User: The target is a plasmid stabilization system protein from the Chryseobacterium group. What chemical problem does its site pose for this nanobody?

Target: MAYKIVLSPKAEIEISDAFYYYSRFSKSAAKSFKKQLSDSYRKIRQNPFFEKKYYNVRILPFSKYPYIILFRVDETAKKVFVLSVFCTHQNPEKYP

Starting nanobody: QVQLVETGGGLVQAGGSLRLSCATSGFFVFASDAGWYRQAPGKERELVASISAFGDIKYADSVKGRFTISRDNAKNTISLEMNSLKPDDTAVYYCNIKSIAMMDEDNWGQGTQVTVSS

Modelled complex:
Amino acid sequence: MAYKIVLSPKAEIEISDAFYYYSRFSKSAAKSFKKQLSDSYRKIRQNPFFEKKYYNVRILPFSKYPYIILFRVDETAKKVFVLSVFCTHQNPEKYP
Amino acid sequence: QVQLVETGGGLVQAGGSLRLSCATSGFFVFASDAGWYRQAPGKERELVASISAFGDIKYADSVKGRFTISRDNAKNTISLEMNSLKPDDTAVYYCNIKSIAMMDEDNWGQGTQVTVSS
């Protein structure tokens, strides 16, 4: 059984802001961002035990964009709580 | 926590118009794929109109030219303007929104009844 993703209000705002940023840049960039987010969620739902950064907080960086997903895992409830999705201060011009 | 509330249904004569509205909380419609679906008694739920997070719009052939889907980002609502209604449009209409942030969960409203009399 796959894990269920639960977003914090902070993470939802951050994702929406990033989507808005890329959508104003181009439709293609927005589509690529959405695909990257979807692919990352798929990985996390299948096996959420990625590298811990602090205590019970784990990270998964996007492969093409300067964003990192911060989350914690509740094994008993089979849930992943996404705490933040934030920019790593890299130049966005590095992306397609 | 996501909540969807459909409004605007009712009884209307053939040829008449209705405007359905779907209000949402807990996420942003500008970053969502959204659609209106309908289900008549004894039939499967069918797509009526959709609008993607990228602004791409699709309509079922049976409603093209009569129905218009739109998104109001300031009010955080999705609307369906229904003109030239026919008895065959009688159904329960459901709003469906899938935020790009919560891609693995479909969010459905409870539905609003539209009845078109001849």

Advisor: The largely helical site mixes greasy and aromatic side chains with charges of both signs, so a binder must cover nonpolar surface without burying charges unpaired. All structures and outcomes here are computed predictions, unverified by measurement. Numbering runs sequentially along each chain, not by an antibody scheme.

User: Call the best design so far the incumbent. What happens to binding with nanobody edits A to M at position 31, D to W at 56 and D to W at 104?

Advisor: It likely drops sharply. Binder A31 rests against target S16 and F19, while binder D56 and D104 form salt bridges with target K27 and R45. The variant has no reliable pose; added bulk and lost charge pairs are both plausible causes.

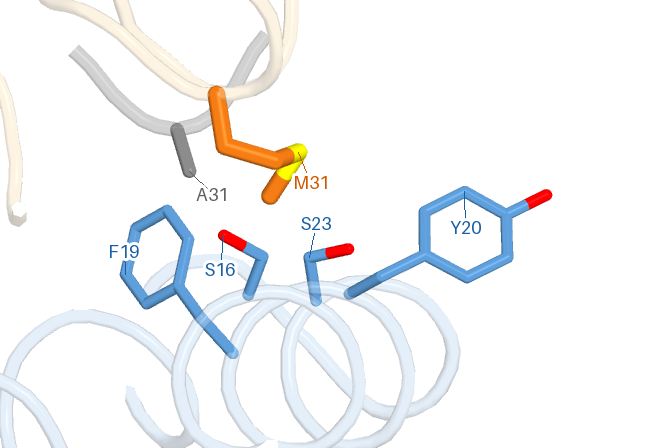
A to M at 31 near target S16, F19 and Y20, with the old side chain gray, the new orange and target residues blue. Each close-up shows one of several predicted models, with close polar atoms joined by dashes; the text counts only contacts that most of the models share.

User: Do F to M at position 28, A to I at 101 and D to S at 104 improve or spoil binding?

Advisor: They are predicted to spoil it. In the incumbent, F28 touches target S16, A101 meets target I15 and hydrogen-bonds through its backbone to target Y41, and D104 pairs with target R45. The variant's placement is uncertain, and no single edit can be blamed.

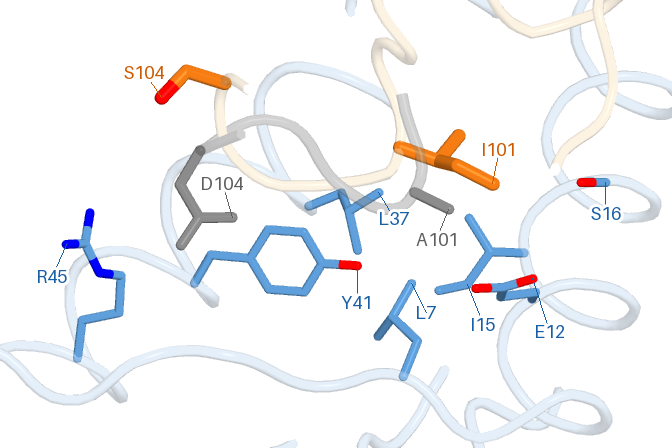
A to I at 101 and D to S at 104, near target I15, Y41 and R45.

User: What would you anticipate from F to W at position 54?

Advisor: A large predicted decline. Binder F54, in CDR2, nestles among target F19, K27, A30, K31 and K34. No dependable pose emerges with tryptophan, whose double ring may be too large there.

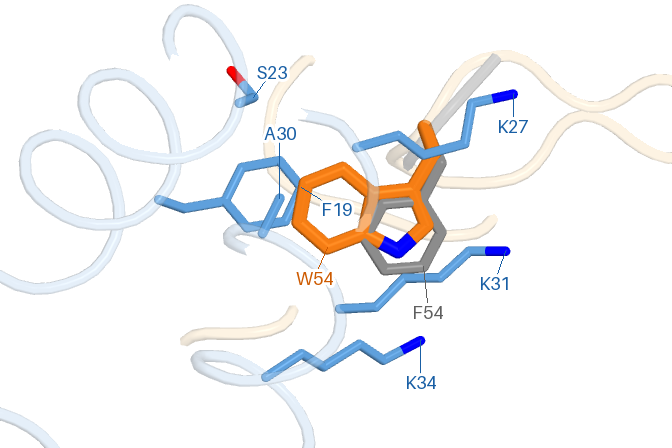
F to W at 54, overlaid on the earlier pose, among target F19, K27, K31 and K34.

User: Can A to L at position 101 out-bind the incumbent?

Advisor: No, it is expected to fall far short, with no clear docking position. Binder A101, in CDR3, brings its backbone close to target Y41, so leucine probably lacks room.

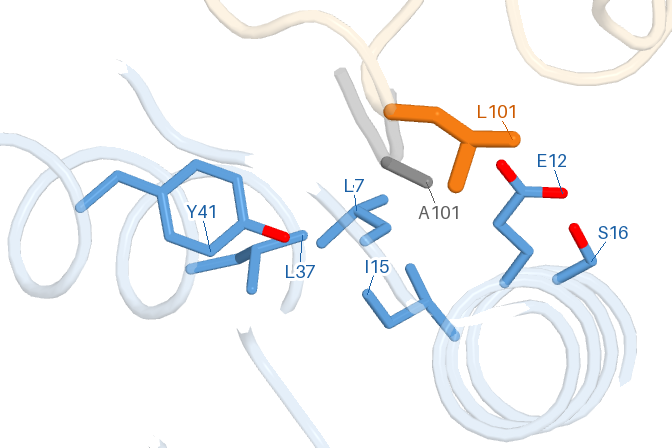
A to L at 101, near target I15 and Y41.

User: What happens to binding with F to Y at position 54?

Advisor: It likely goes up, making this the incumbent. The ring keeps target F19, K27, A30 and K31 but leaves K34. Binder M103 gains target R45, while binder D33 loses its salt bridge to target K34. A hydroxyl may suit these lysine-rich surroundings, but the contacts don't clearly explain the gain.

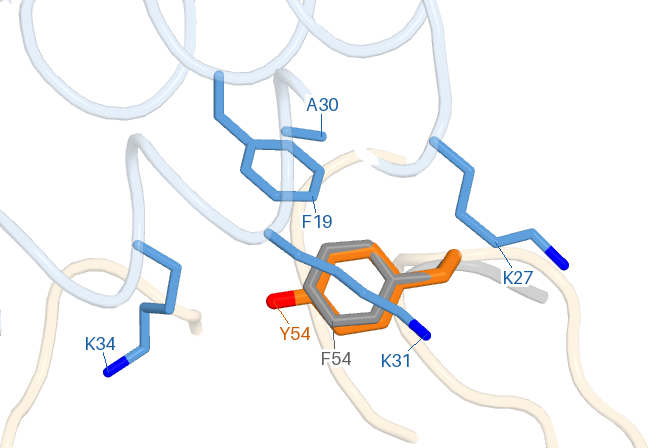
F to Y at 54, among target F19, K27, A30 and K31.

User: Does A to M at position 53 tend to help or hurt?

Advisor: Neither, in the predictions, so it is set aside. Binder A53 touches target F19, and methionine also reaches K34. Binder I100 adds target I15 and F33, and binder M103 trades target R45 for K34. More contact need not mean a better design.

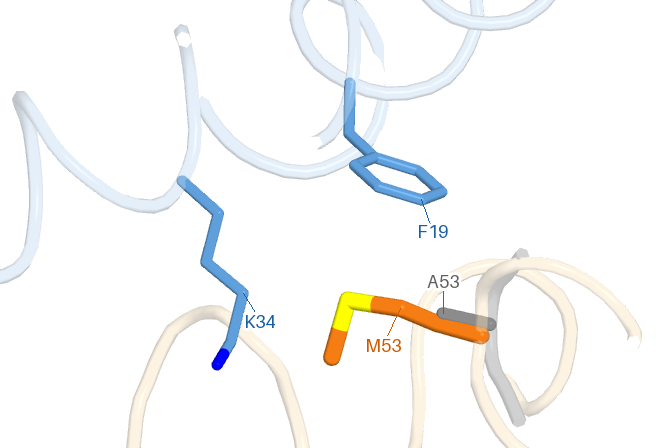
A to M at 53, beside target F19 and K34.

User: What would you expect from A to M at position 34, A to M at 53 and S to R at 99?

Advisor: A large predicted improvement, and all three enter the incumbent. Binder S99 hydrogen-bonds to target E12; arginine lies against that glutamate and forms a salt bridge. Binder M53 again spans target F19 and K34, while binder position 34 has no steady contact before or after. Binder I100 gains target I15 and F33, M102 gains target I5, and M103 loses target Y41 and R45. The new charge pair is a plausible driver, though this round doesn't isolate it.

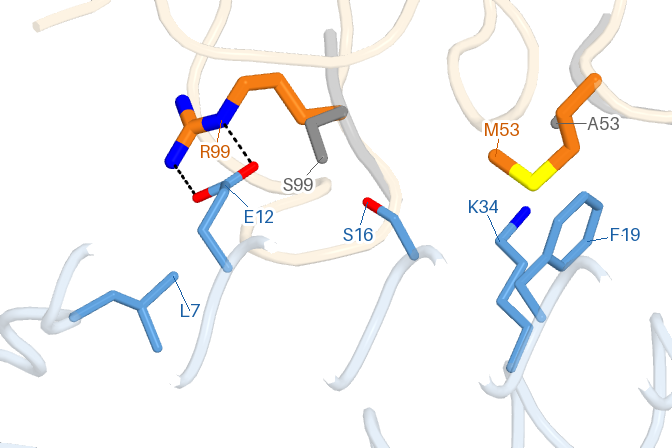
S to R at 99 and A to M at 53, with target E12, F19 and K34.

User: Can F to L at position 30, M to Y at 53 and A to M at 101 beat that incumbent?

Advisor: No, modelled binding falls far short, without a trustworthy pose. The edits shrink the ring covering target S16 and Y20, stiffen the side chain beside target F19, and enlarge binder A101. Any of these could contribute.

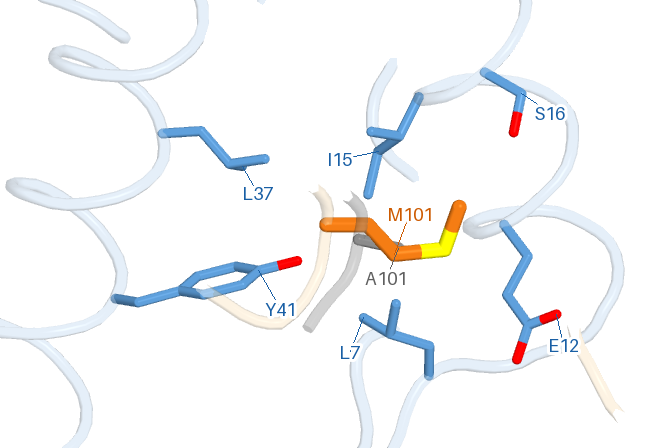
A to M at 101, near target I15 and Y41.

User: What happens with G to N at position 26, Y to I at 54 and I to T at 100?

Advisor: Binding likely falls steeply. Binder G26 only grazes target E12, but binder Y54 and I100 both contact target F19, with I100 also covering target I15, F33 and K34. The variant cannot be placed reliably, perhaps because that nonpolar packing erodes.

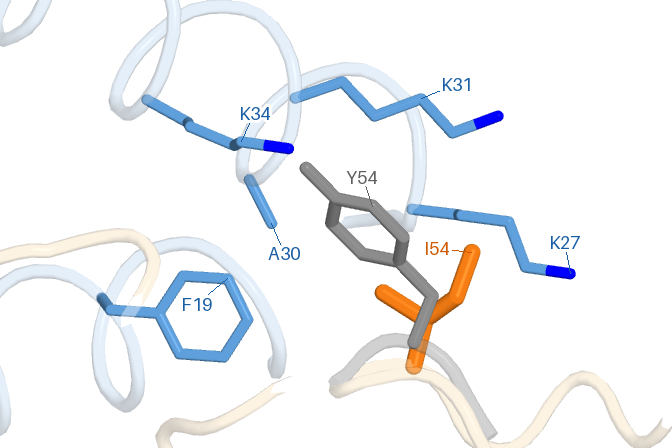
Y to I at 54, overlaid on the earlier pose, near target F19, K27 and K31.

User: Does reverting Y to F at position 54 improve or spoil binding?

Advisor: It is predicted to do neither, so tyrosine stays. Phenylalanine keeps the same neighbors and adds target K34; binder A101 gains target E12, and M102 loses target Y41. The hydroxyl's earlier advantage apparently depends on the surrounding sequence.

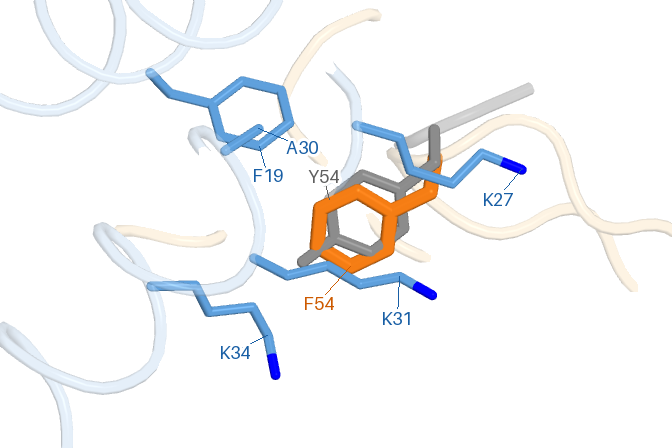
Y to F at 54, among target F19, K27, K31 and K34.

User: What would you anticipate from F to I at position 27, M to I at 53 and D to S at 56?

Advisor: A large computed decline. Binder position 27 still skims target E12. Binder I53 keeps target F19 but exchanges K34 for Y20, with a backbone hydrogen bond, and binder S56 loses the salt bridge to target K27. Binder F28 moves from target S16 to E12, A101 gains target E12, and A31 leaves target S16 and F19. This suggests a shifted, poorer fit.

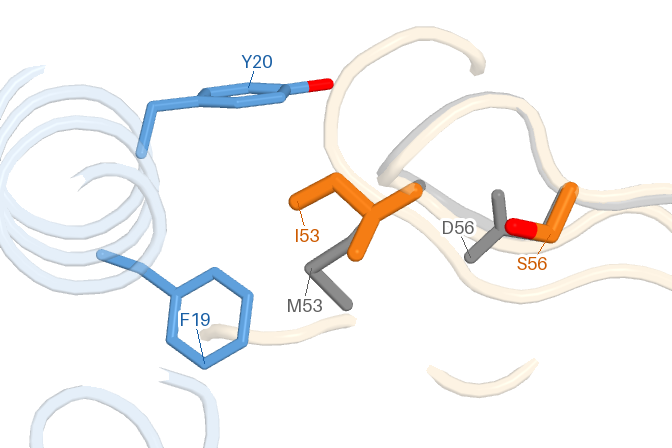
M to I at 53 and D to S at 56, with the old binder overlaid on the new pose, near target F19 and Y20.

User: Can M to Y at position 103 out-bind the incumbent?

Advisor: Yes, it is predicted to, and the edit is kept. Both side chains lean on target K34, and binder A101 gains target E12. A flat ring may cover lysine's hydrocarbon stem better, though the contacts alone don't establish that.

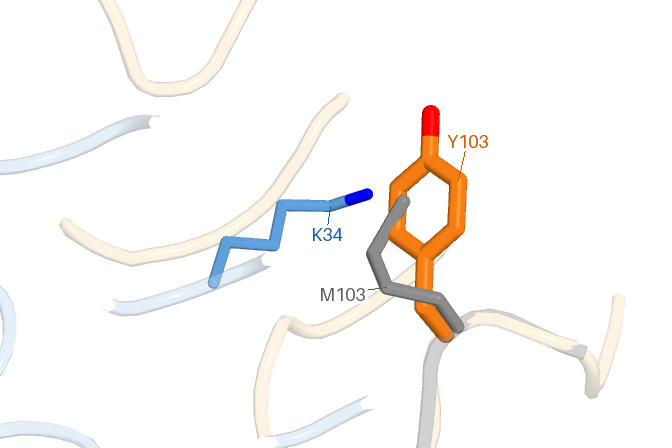
M to Y at 103, beside target K34.

User: What happens with F to W at position 30, A to E at 31 and Y to F at 103?

Advisor: Binding likely drops a long way, and no convincing pose remains. Binder F30 and A31 together cover target S16, F19 and Y20, where extra bulk or a buried charge may fit badly. The effect of removing the hydroxyl near target K34 can't be separated out.

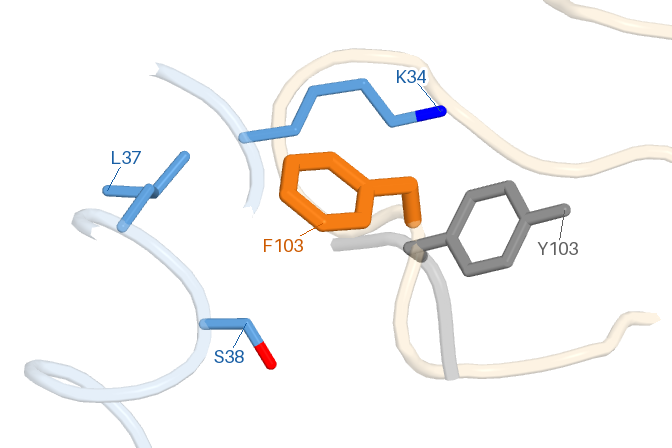
Y to F at 103, near target K34, L37 and S38.

User: Do F to L at position 28, Y to G at 54 and A to L at 101 help or hurt?

Advisor: They are expected to hurt badly, leaving the pose unresolved. Binder F28's ring on target I13 and S16 disappears, as does Y54's beside target F19, and leucine at 101 already fares poorly alone.

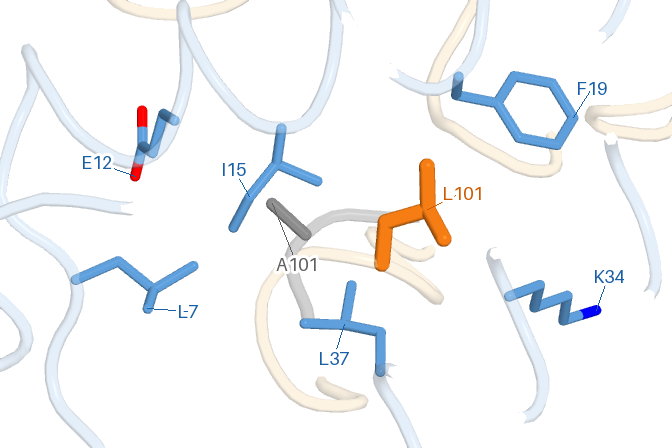
A to L at 101, near target L7, E12 and I15.

User: What would you expect from R to E at position 99?

Advisor: A steep predicted decline, with no settled pose. The salt bridge to target E12 would become a meeting of two negative charges, which supports the inference that charge pairing matters here.

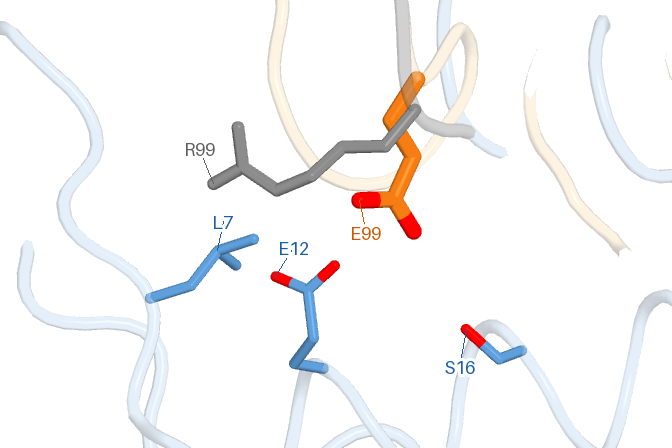
R to E at 99, overlaid on the earlier pose, near target E12.

User: Can F to M at position 27 out-bind the incumbent?

Advisor: No, it likely ties, so phenylalanine stays. Either side chain only brushes target E12, presumably leaving little to gain or lose.

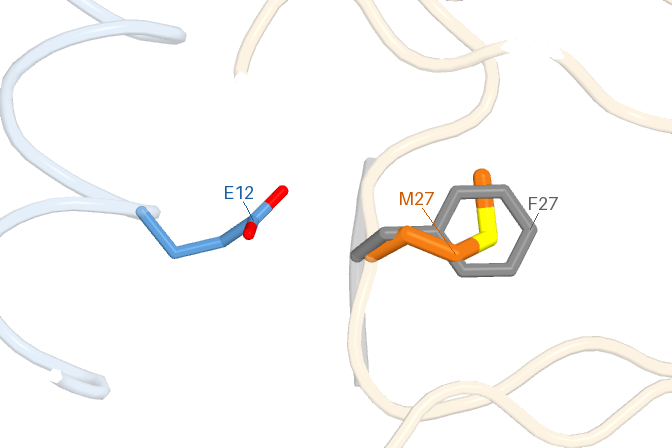
F to M at 27, beside target E12.

User: Which design comes out best, and what does this target want?

Advisor: The best carries A to M at 34 and 53, F to Y at 54, S to R at 99 and M to Y at 103. Its predicted binding is far better than the start's, with a confidently modelled interface.

Final nanobody: QVQLVETGGGLVQAGGSLRLSCATSGFFVFASDMGWYRQAPGKERELVASISMYGDIKYADSVKGRFTISRDNAKNTISLEMNSLKPDDTAVYYCNIKRIAMYDEDNWGQGTQVTVSS

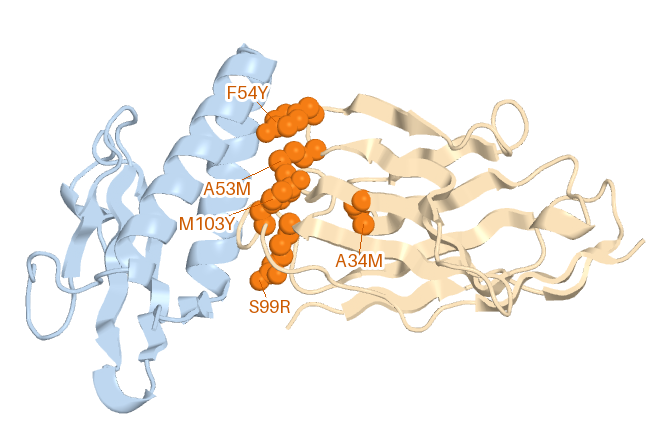
The final complex, with the target pale blue, the binder pale orange and side chains that differ from the start as orange spheres.

The predictions favor nonpolar cover around target I15, F19 and F33, supplied by binder I100, M53 and a single aromatic ring at 54. They favor tyrosine at 103 against target K34, and complementary charges: binder R99 with target E12, D56 with target K27, and D104 with target R45. Binder F28, F30 and A31 line the helix around target S16, and binder M102 reaches the target's strand at I5 and L7.

They disfavor tryptophan at 54, a negative charge at 99 and bulky replacements for alanine at 101. The case for keeping binder F28, F30, A31, D56, I100 and D104 is less certain, since each changes only alongside other edits, and the case for M102 rests on contacts alone.